Client: The target is the 3-isopropylmalate dehydratase small subunit from Saccharolobus islandicus.

Target sequence: MIIEGPVIKFGDKIDTDIIIPARYLKYTDPQYLAQHAMEPLDPEFYKKASKGVIIVAGKVFGMGSSREQAAIALKAAGVKAVVAESFARIFYRNAINNGLPVITLPNSTKEIDENSYVKIDVETGEILVGNKVLKGKGITGMALEILQAGGIMEYLKKMQTVNRN

Starting minibinder sequence: SKKIYRFIAFLYRKLMRRYGSSLSKKMRKELLKNVKELRKNFSLDEAKKLFKIAIWLFKIFGNDDDKDEIEEDEEEFERLVNQ

Modelled complex:
Amino acid sequence: MIIEGPVIKFGDKIDTDIIIPARYLKYTDPQYLAQHAMEPLDPEFYKKASKGVIIVAGKVFGMGSSREQAAIALKAAGVKAVVAESFARIFYRNAINNGLPVITLPNSTKEIDENSYVKIDVETGEILVGNKVLKGKGITGMALEILQAGGIMEYLKKMQTVNRN
Amino acid sequence: SKKIYRFIAFLYRKLMRRYGSSLSKKMRKELLKNVKELRKNFSLDEAKKLFKIAIWLFKIFGNDDDKDEIEEDEEEFERLVNQ
Repeated sequence: MIIEGPVIKFGDKIDTDIIIPARYLKYTDPQYLAQHAMEPLDPEFYKKASKGVIIVAGKVFGMGSSREQAAIALKAAGVKAVVAESFARIFYRNAINNGLPVITLPNSTKEIDENSYVKIDVETGEILVGNKVLKGKGITGMALEILQAGGIMEYLKKMQTVNRN
Repeated sequence: SKKIYRFIAFLYRKLMRRYGSSLSKKMRKELLKNVKELRKNFSLDEAKKLFKIAIWLFKIFGNDDDKDEIEEDEEEFERLVNQ
């Protein structure tokens, strides 16, 4: 599973209220949530992400509440993956469930510059940035199967199709 | 196969009781549909997948106090599979 795109950088401790403000959680439409992704930090994020981007962030990306809408909003906005030094545990699993790759990379924001173009092998965790090869933590096992299906709902539906056949 | 199915069904009843309100209606329906299908057409591979899904969801919604219970459930499933 290979993903590539231009980088948008954020800092440490990007919480779920920053990713998708609580006032938008009453809406279920992923496209509406997407329009407000990262709004507190960058009101123009939706426009920047529309053609596909990679987020690079620091420590504890996705901290705070367990709102699944954070992962939904990012994916629907055009975020192809998030590379961060670390993730809040609940956000990491919500991202996998919604088909959003999440790659842990030590010193991510020091290693990758704003507006870089990166290529990510999701399974191995390798990240190509120009001539550099960075070694992130790959996604394997059940998490990879869920990602390859496009999310946990898609994974569950595939199980039913196999059973009927 | 009956013992393994019964354990999977127990885990999914526990999941729904504790965290059903944290799951979408659509996801609850799909999960329970898969458990019902396991009863009709038992498959060890699918039982293992449904077990891993249950543990994945318990880890999303649980806290540190749930770690021992999750470990016990993992040990019990391994015991049932290896009979």

Consultant: Every structure and outcome here is predicted, and none is measured.

Client: The first round changes binder asparagine 34 to tryptophan. Is predicted binding stronger or weaker?

Consultant: Weaker. Asn34, on helix 2, only grazes the target's Leu156, Met159 and Gln160. With tryptophan the binder has no reliable placement, perhaps because the ring needs too much room.

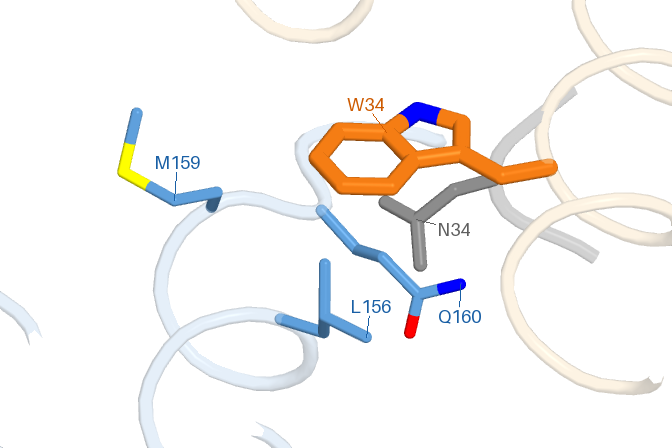
Asparagine 34 to tryptophan, with the old side chain gray, the new one orange, and target Leu156, Met159 and Gln160 blue. Only one of the repeated predictions is pictured each time, with dashes for its possible hydrogen bonds; the discussion ignores those that don't recur across predictions.

Client: Does lysine 49 to isoleucine gain or lose affinity against the running best?

Consultant: It loses predicted affinity. Lys49, on helix 3, rests against target Met159, whereas the variant has no convincing bound arrangement.

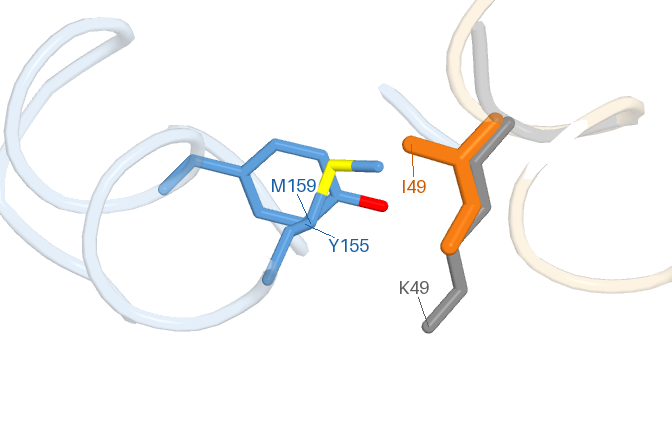
Lysine 49 to isoleucine, overlaid on the earlier design's pose, with target Tyr155 and Met159.

Client: Does lysine 49 to methionine make a better or worse binder?

Consultant: A worse one, by prediction. Methionine is long and unbranched like lysine, yet the docking becomes uncertain. That suggests lysine offers more than a chain to lay against target Met159.

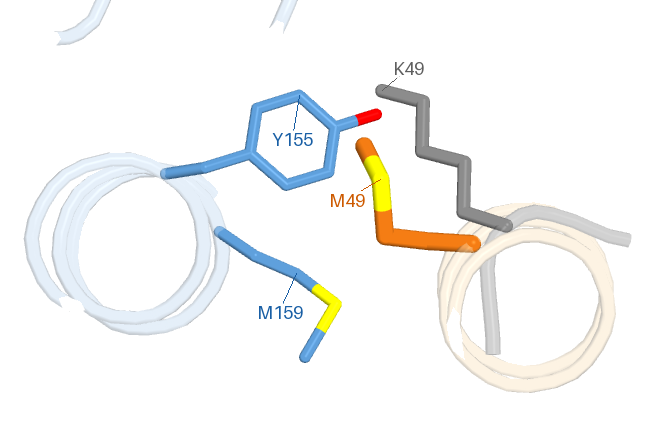
Lysine 49 to methionine, with target Tyr155 and Met159.

Client: Does lysine 49 to valine strengthen binding?

Consultant: No, modelled binding weakens. There is no dependable structure to show what replaces lysine's contact with target Met159. The starting design remains the running best.

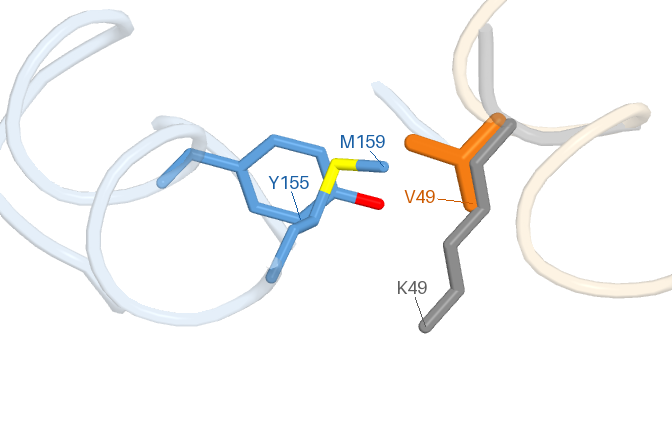
Lysine 49 to valine, overlaid on the earlier design's pose, with target Tyr155 and Met159.

Client: Stronger or weaker for lysine 59 to tyrosine?

Consultant: Neither; predicted binding is about equal, so lysine stays. Tyrosine still touches target Arg93 and removes a positive charge beside it. However, a backbone hydrogen bond to Arg93 goes, as does binder Lys33's bond to target Gln160. These effects may cancel.

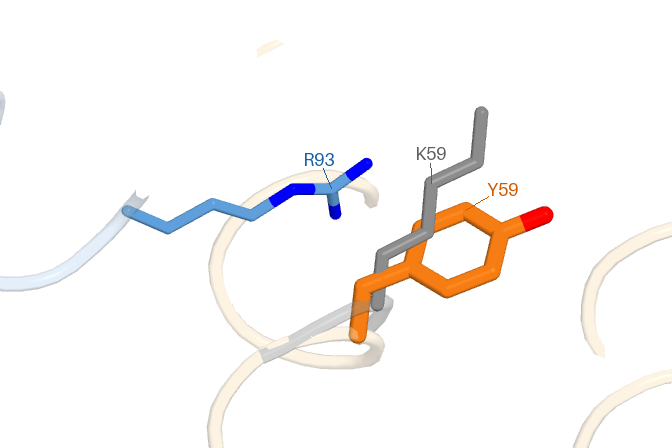
Lysine 59 to tyrosine, with target Arg93.

Client: Is affinity gained or lost with isoleucine 60 to glutamine?

Consultant: The predicted gain is large, and this becomes the running best. Glutamine keeps isoleucine's packing against target Arg93 and adds a hydrogen bond to target Asn97, which a hydrocarbon side chain cannot make. That plausibly outweighs the packing lost by binder Trp56 and Lys59.

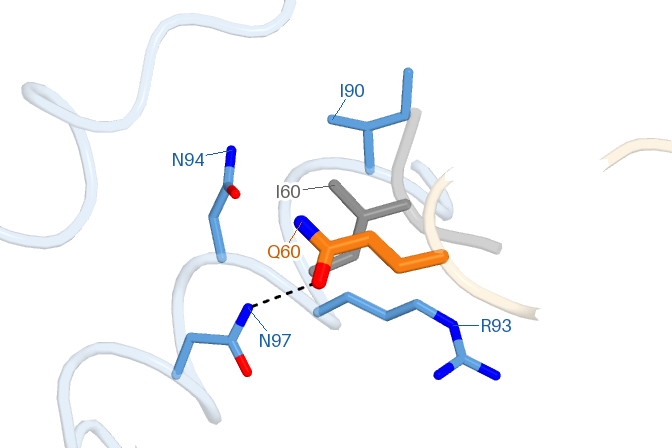
Isoleucine 60 to glutamine, with target Ile90, Arg93, Asn94 and Asn97.

Client: With Gln60 in place, is the binder better or worse after lysine 49 to threonine?

Consultant: Far worse, as computed. Threonine keeps target Met159 and adds Tyr155, and other contacts form too. But binder Met27 leaves target Met153, and binder Glu30 loses target Leu156 and Gln160, suggesting a costly shift along helix 2.

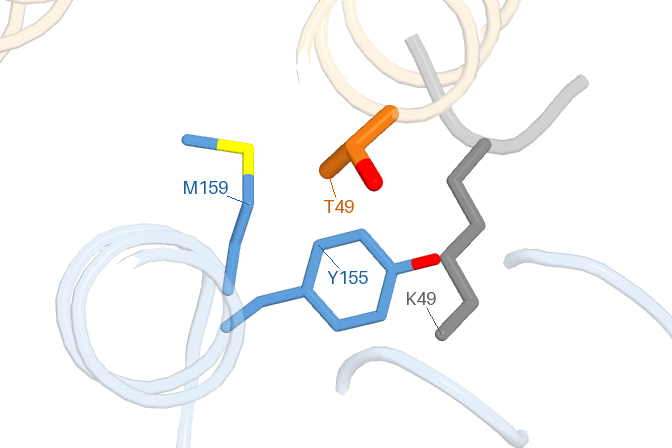
Lysine 49 to threonine, with target Tyr155 and Met159.

Client: Does leucine 31 to glutamate strengthen binding?

Consultant: No, predicted binding is far weaker. Binder Leu31 sits against target Leu156, and the variant cannot be placed with confidence. Burying a charge against that hydrophobic side chain is probably expensive.

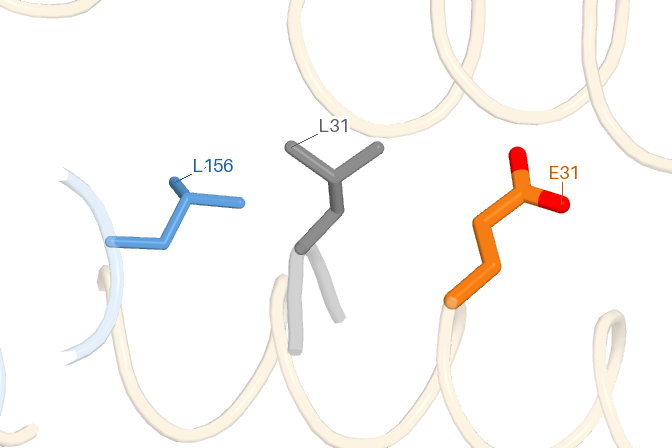
Leucine 31 to glutamate, overlaid on the earlier design's pose, with target Leu156.

Client: Which word fits tryptophan 56 to phenylalanine, stronger or weaker?

Consultant: Weaker, in the prediction. The smaller ring retains the target's Met142, Ala143 and Ile146 but no longer reaches Arg93 or Ile96. Lacking tryptophan's ring nitrogen, it also loses the hydrogen bond to target Asn97.

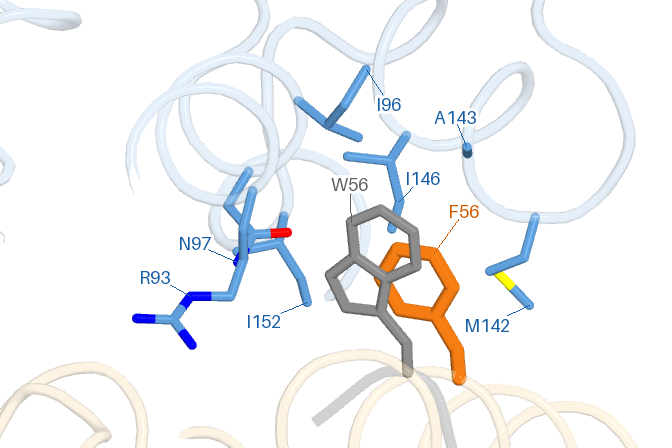
Tryptophan 56 to phenylalanine, with target Arg93, Ile96, Asn97, Met142, Ala143 and Ile146.

Client: Does isoleucine 53 to valine lose or gain affinity?

Consultant: It gains predicted affinity and joins Gln60 in the running best. Valine keeps the target's Met142 and Tyr155 and also meets Leu156. Being one carbon smaller may let helix 3 settle closer.

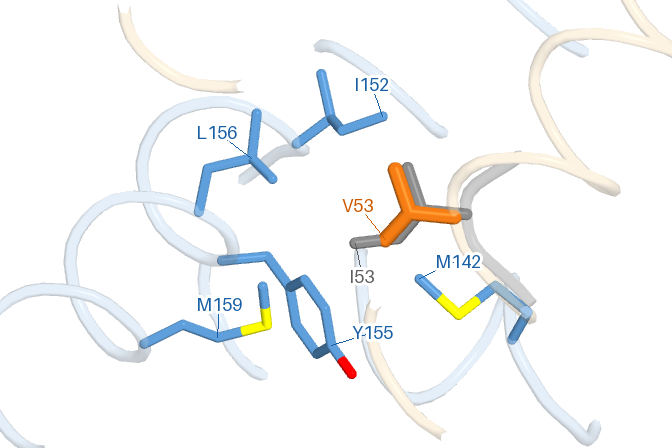
Isoleucine 53 to valine, with target Met142, Tyr155 and Leu156.

Client: Does asparagine 34 to glutamate give a better or worse binder?

Consultant: A far worse one is predicted. In the running best, Asn34 hydrogen bonds to the backbone of target Leu156. Glutamate bonds to target Gln160 instead, and binder Glu30 comes off Leu156. The site seems to suit a small amide, which can donate a hydrogen bond where a carboxylate cannot.

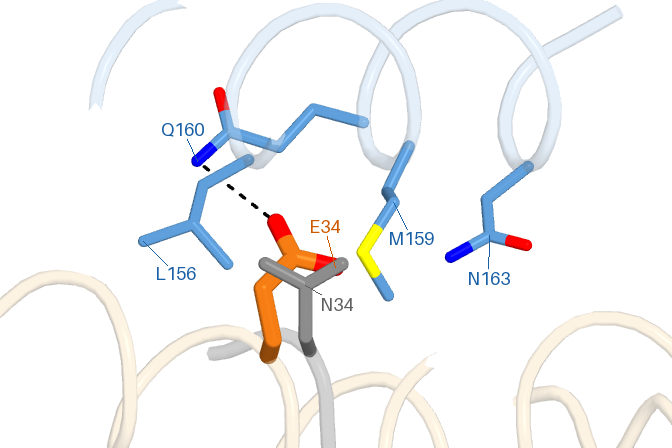
Asparagine 34 to glutamate, with target Leu156 and Gln160.

Client: Does lysine 49 to valine strengthen binding now that Gln60 and Val53 are present?

Consultant: No, computed binding is far weaker. Valine touches target Tyr155 as well as Met159, but binder Glu30 and Leu31 both lose target Leu156, and binder Leu50 loses Met159. The local gain apparently comes at the neighbours' expense.

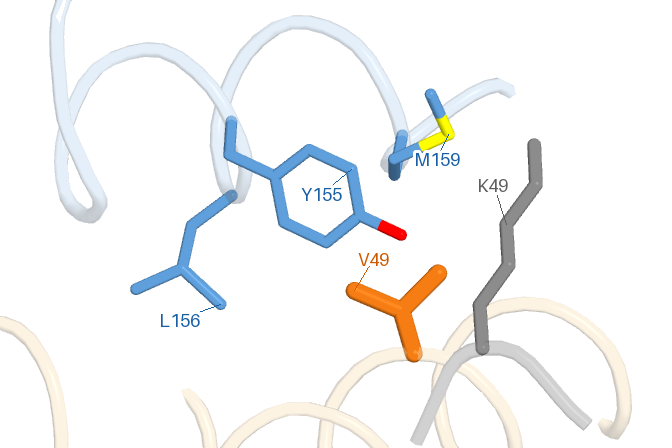
Lysine 49 to valine, with target Tyr155, Leu156 and Met159.

Client: The next round changes glutamate 46 to tyrosine. Stronger or weaker?

Consultant: Stronger, as modelled, and Tyr46 enters the running best. Glutamate hardly reaches target Met159, while the broad ring lies against Met159, Gln160 and Asn163. Binder Glu37 gains a salt bridge to target Arg164, and binder Asn41 and Ser43 hydrogen bond to Asn163. Together these seem to outweigh losing binder Lys52's salt bridge to target Glu145 and binder Val53's contact with target Met142.

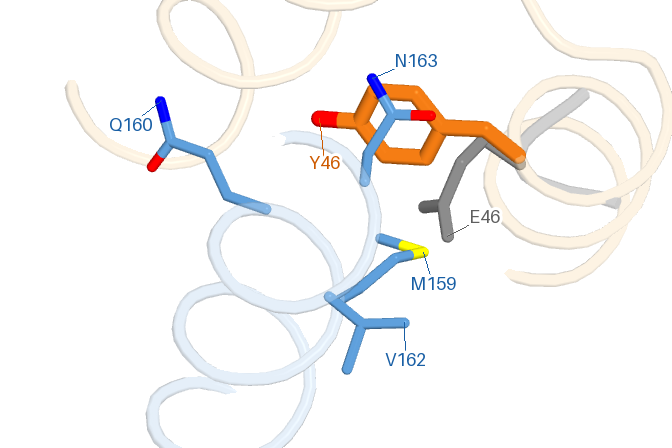
Glutamate 46 to tyrosine, with target Met159, Gln160 and Asn163.

Client: Does leucine 31 to tyrosine gain or lose affinity?

Consultant: Neither is predicted, so leucine stays. Tyrosine only brushes target Leu156, but binder Met27 now packs there, which may compensate.

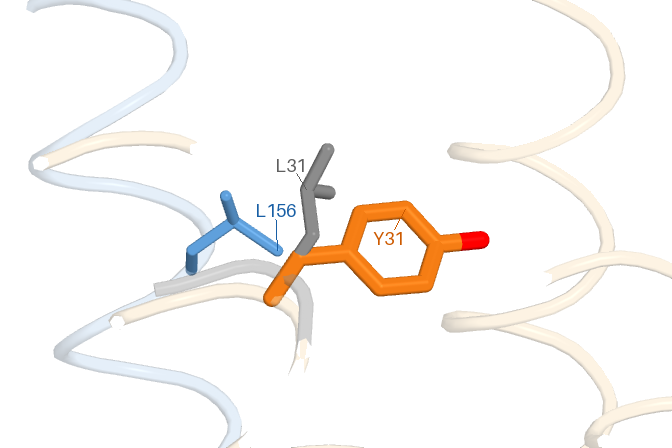
Leucine 31 to tyrosine, with target Leu156.

Client: Is the binder better or worse with valine 53 to leucine?

Consultant: Worse, by prediction. Leucine adds the target's Met142 and Ile152 to valine's contacts. However, binder Tyr46, Trp56 and Leu57 lose target Gln160, Arg93 and Ile152, respectively. The larger side chain may push its neighbours out of position.

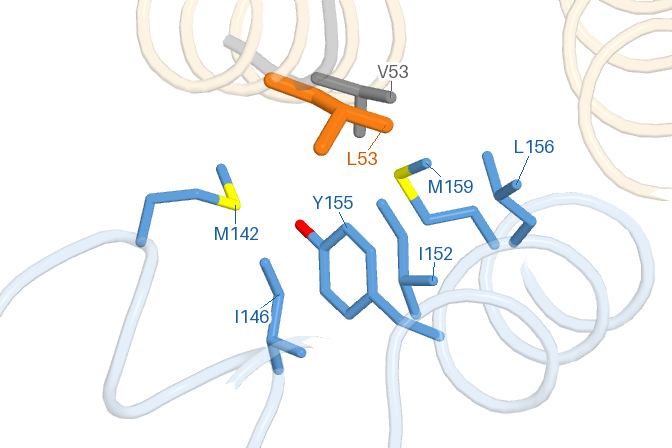
Valine 53 to leucine, with target Met142, Ile152, Tyr155 and Leu156.

Client: Does lysine 49 to isoleucine strengthen binding on this running best?

Consultant: No, it is expected to weaken it. Isoleucine adds target Tyr155, but binder Asn34 loses its bond to the target backbone, and binder Leu50 and Leu57 lose target Met159 and Ile152, respectively. Again, extra local packing seems to disturb the wider fit.

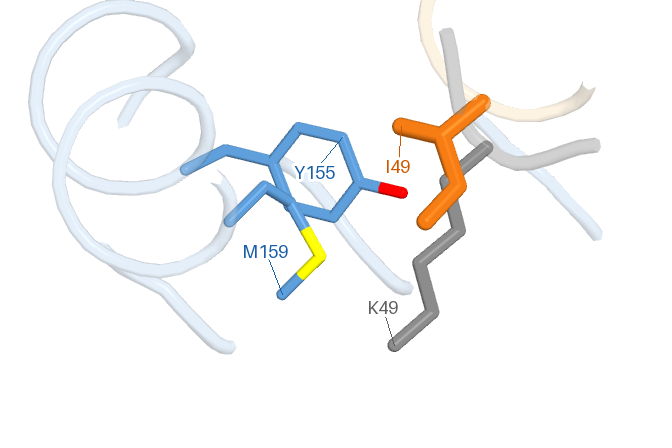
Lysine 49 to isoleucine, with target Tyr155 and Met159.

Client: Which design is best overall?

Consultant: The one combining isoleucine 60 to glutamine, isoleucine 53 to valine and glutamate 46 to tyrosine. It is predicted to bind far better than the start, with a confidently modelled interface.

Its sequence: SKKIYRFIAFLYRKLMRRYGSSLSKKMRKELLKNVKELRKNFSLDYAKKLFKVAIWLFKQFGNDDDKDEIEEDEEEFERLVNQ

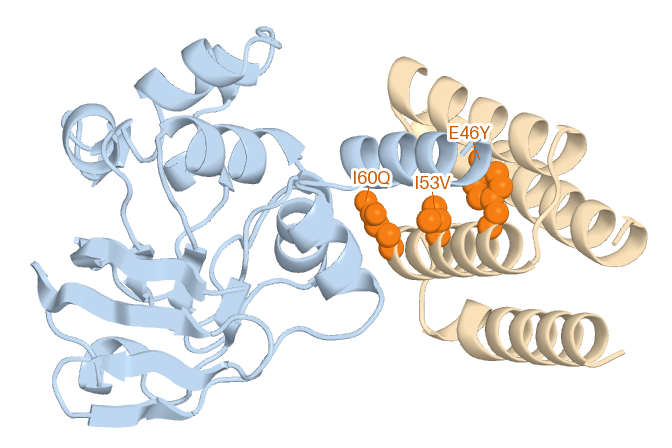
The whole final complex, with the target pale blue, the binder pale orange and side chains that differ from the start as orange spheres.

Client: What does this target want from a binder?

Consultant: The predictions favor two helices covering the target's hydrophobic patch around Ile152, Tyr155, Leu156 and Met159, with hydrogen bonds at both ends. At one end, binder Trp56 supplies a large ring and Gln60 an amide, both bonding to target Asn97. At the other, the aromatic binder Tyr46 covers target Met159, Gln160 and Asn163. Between them, the binder does best with a compact valine at 53, a small hydrogen bond donor at 34, and leucine at 31, where tyrosine is tolerated.

They also favor keeping binder Lys49. Every substitution tried there removes its charge and fares worse, though the contacts do not show why lysine is special. They argue against glutamate at 31 or 34, tryptophan at 34, a smaller ring at 56 and extra bulk at 53. A new contact is a poor guide unless the rest of the interface holds too.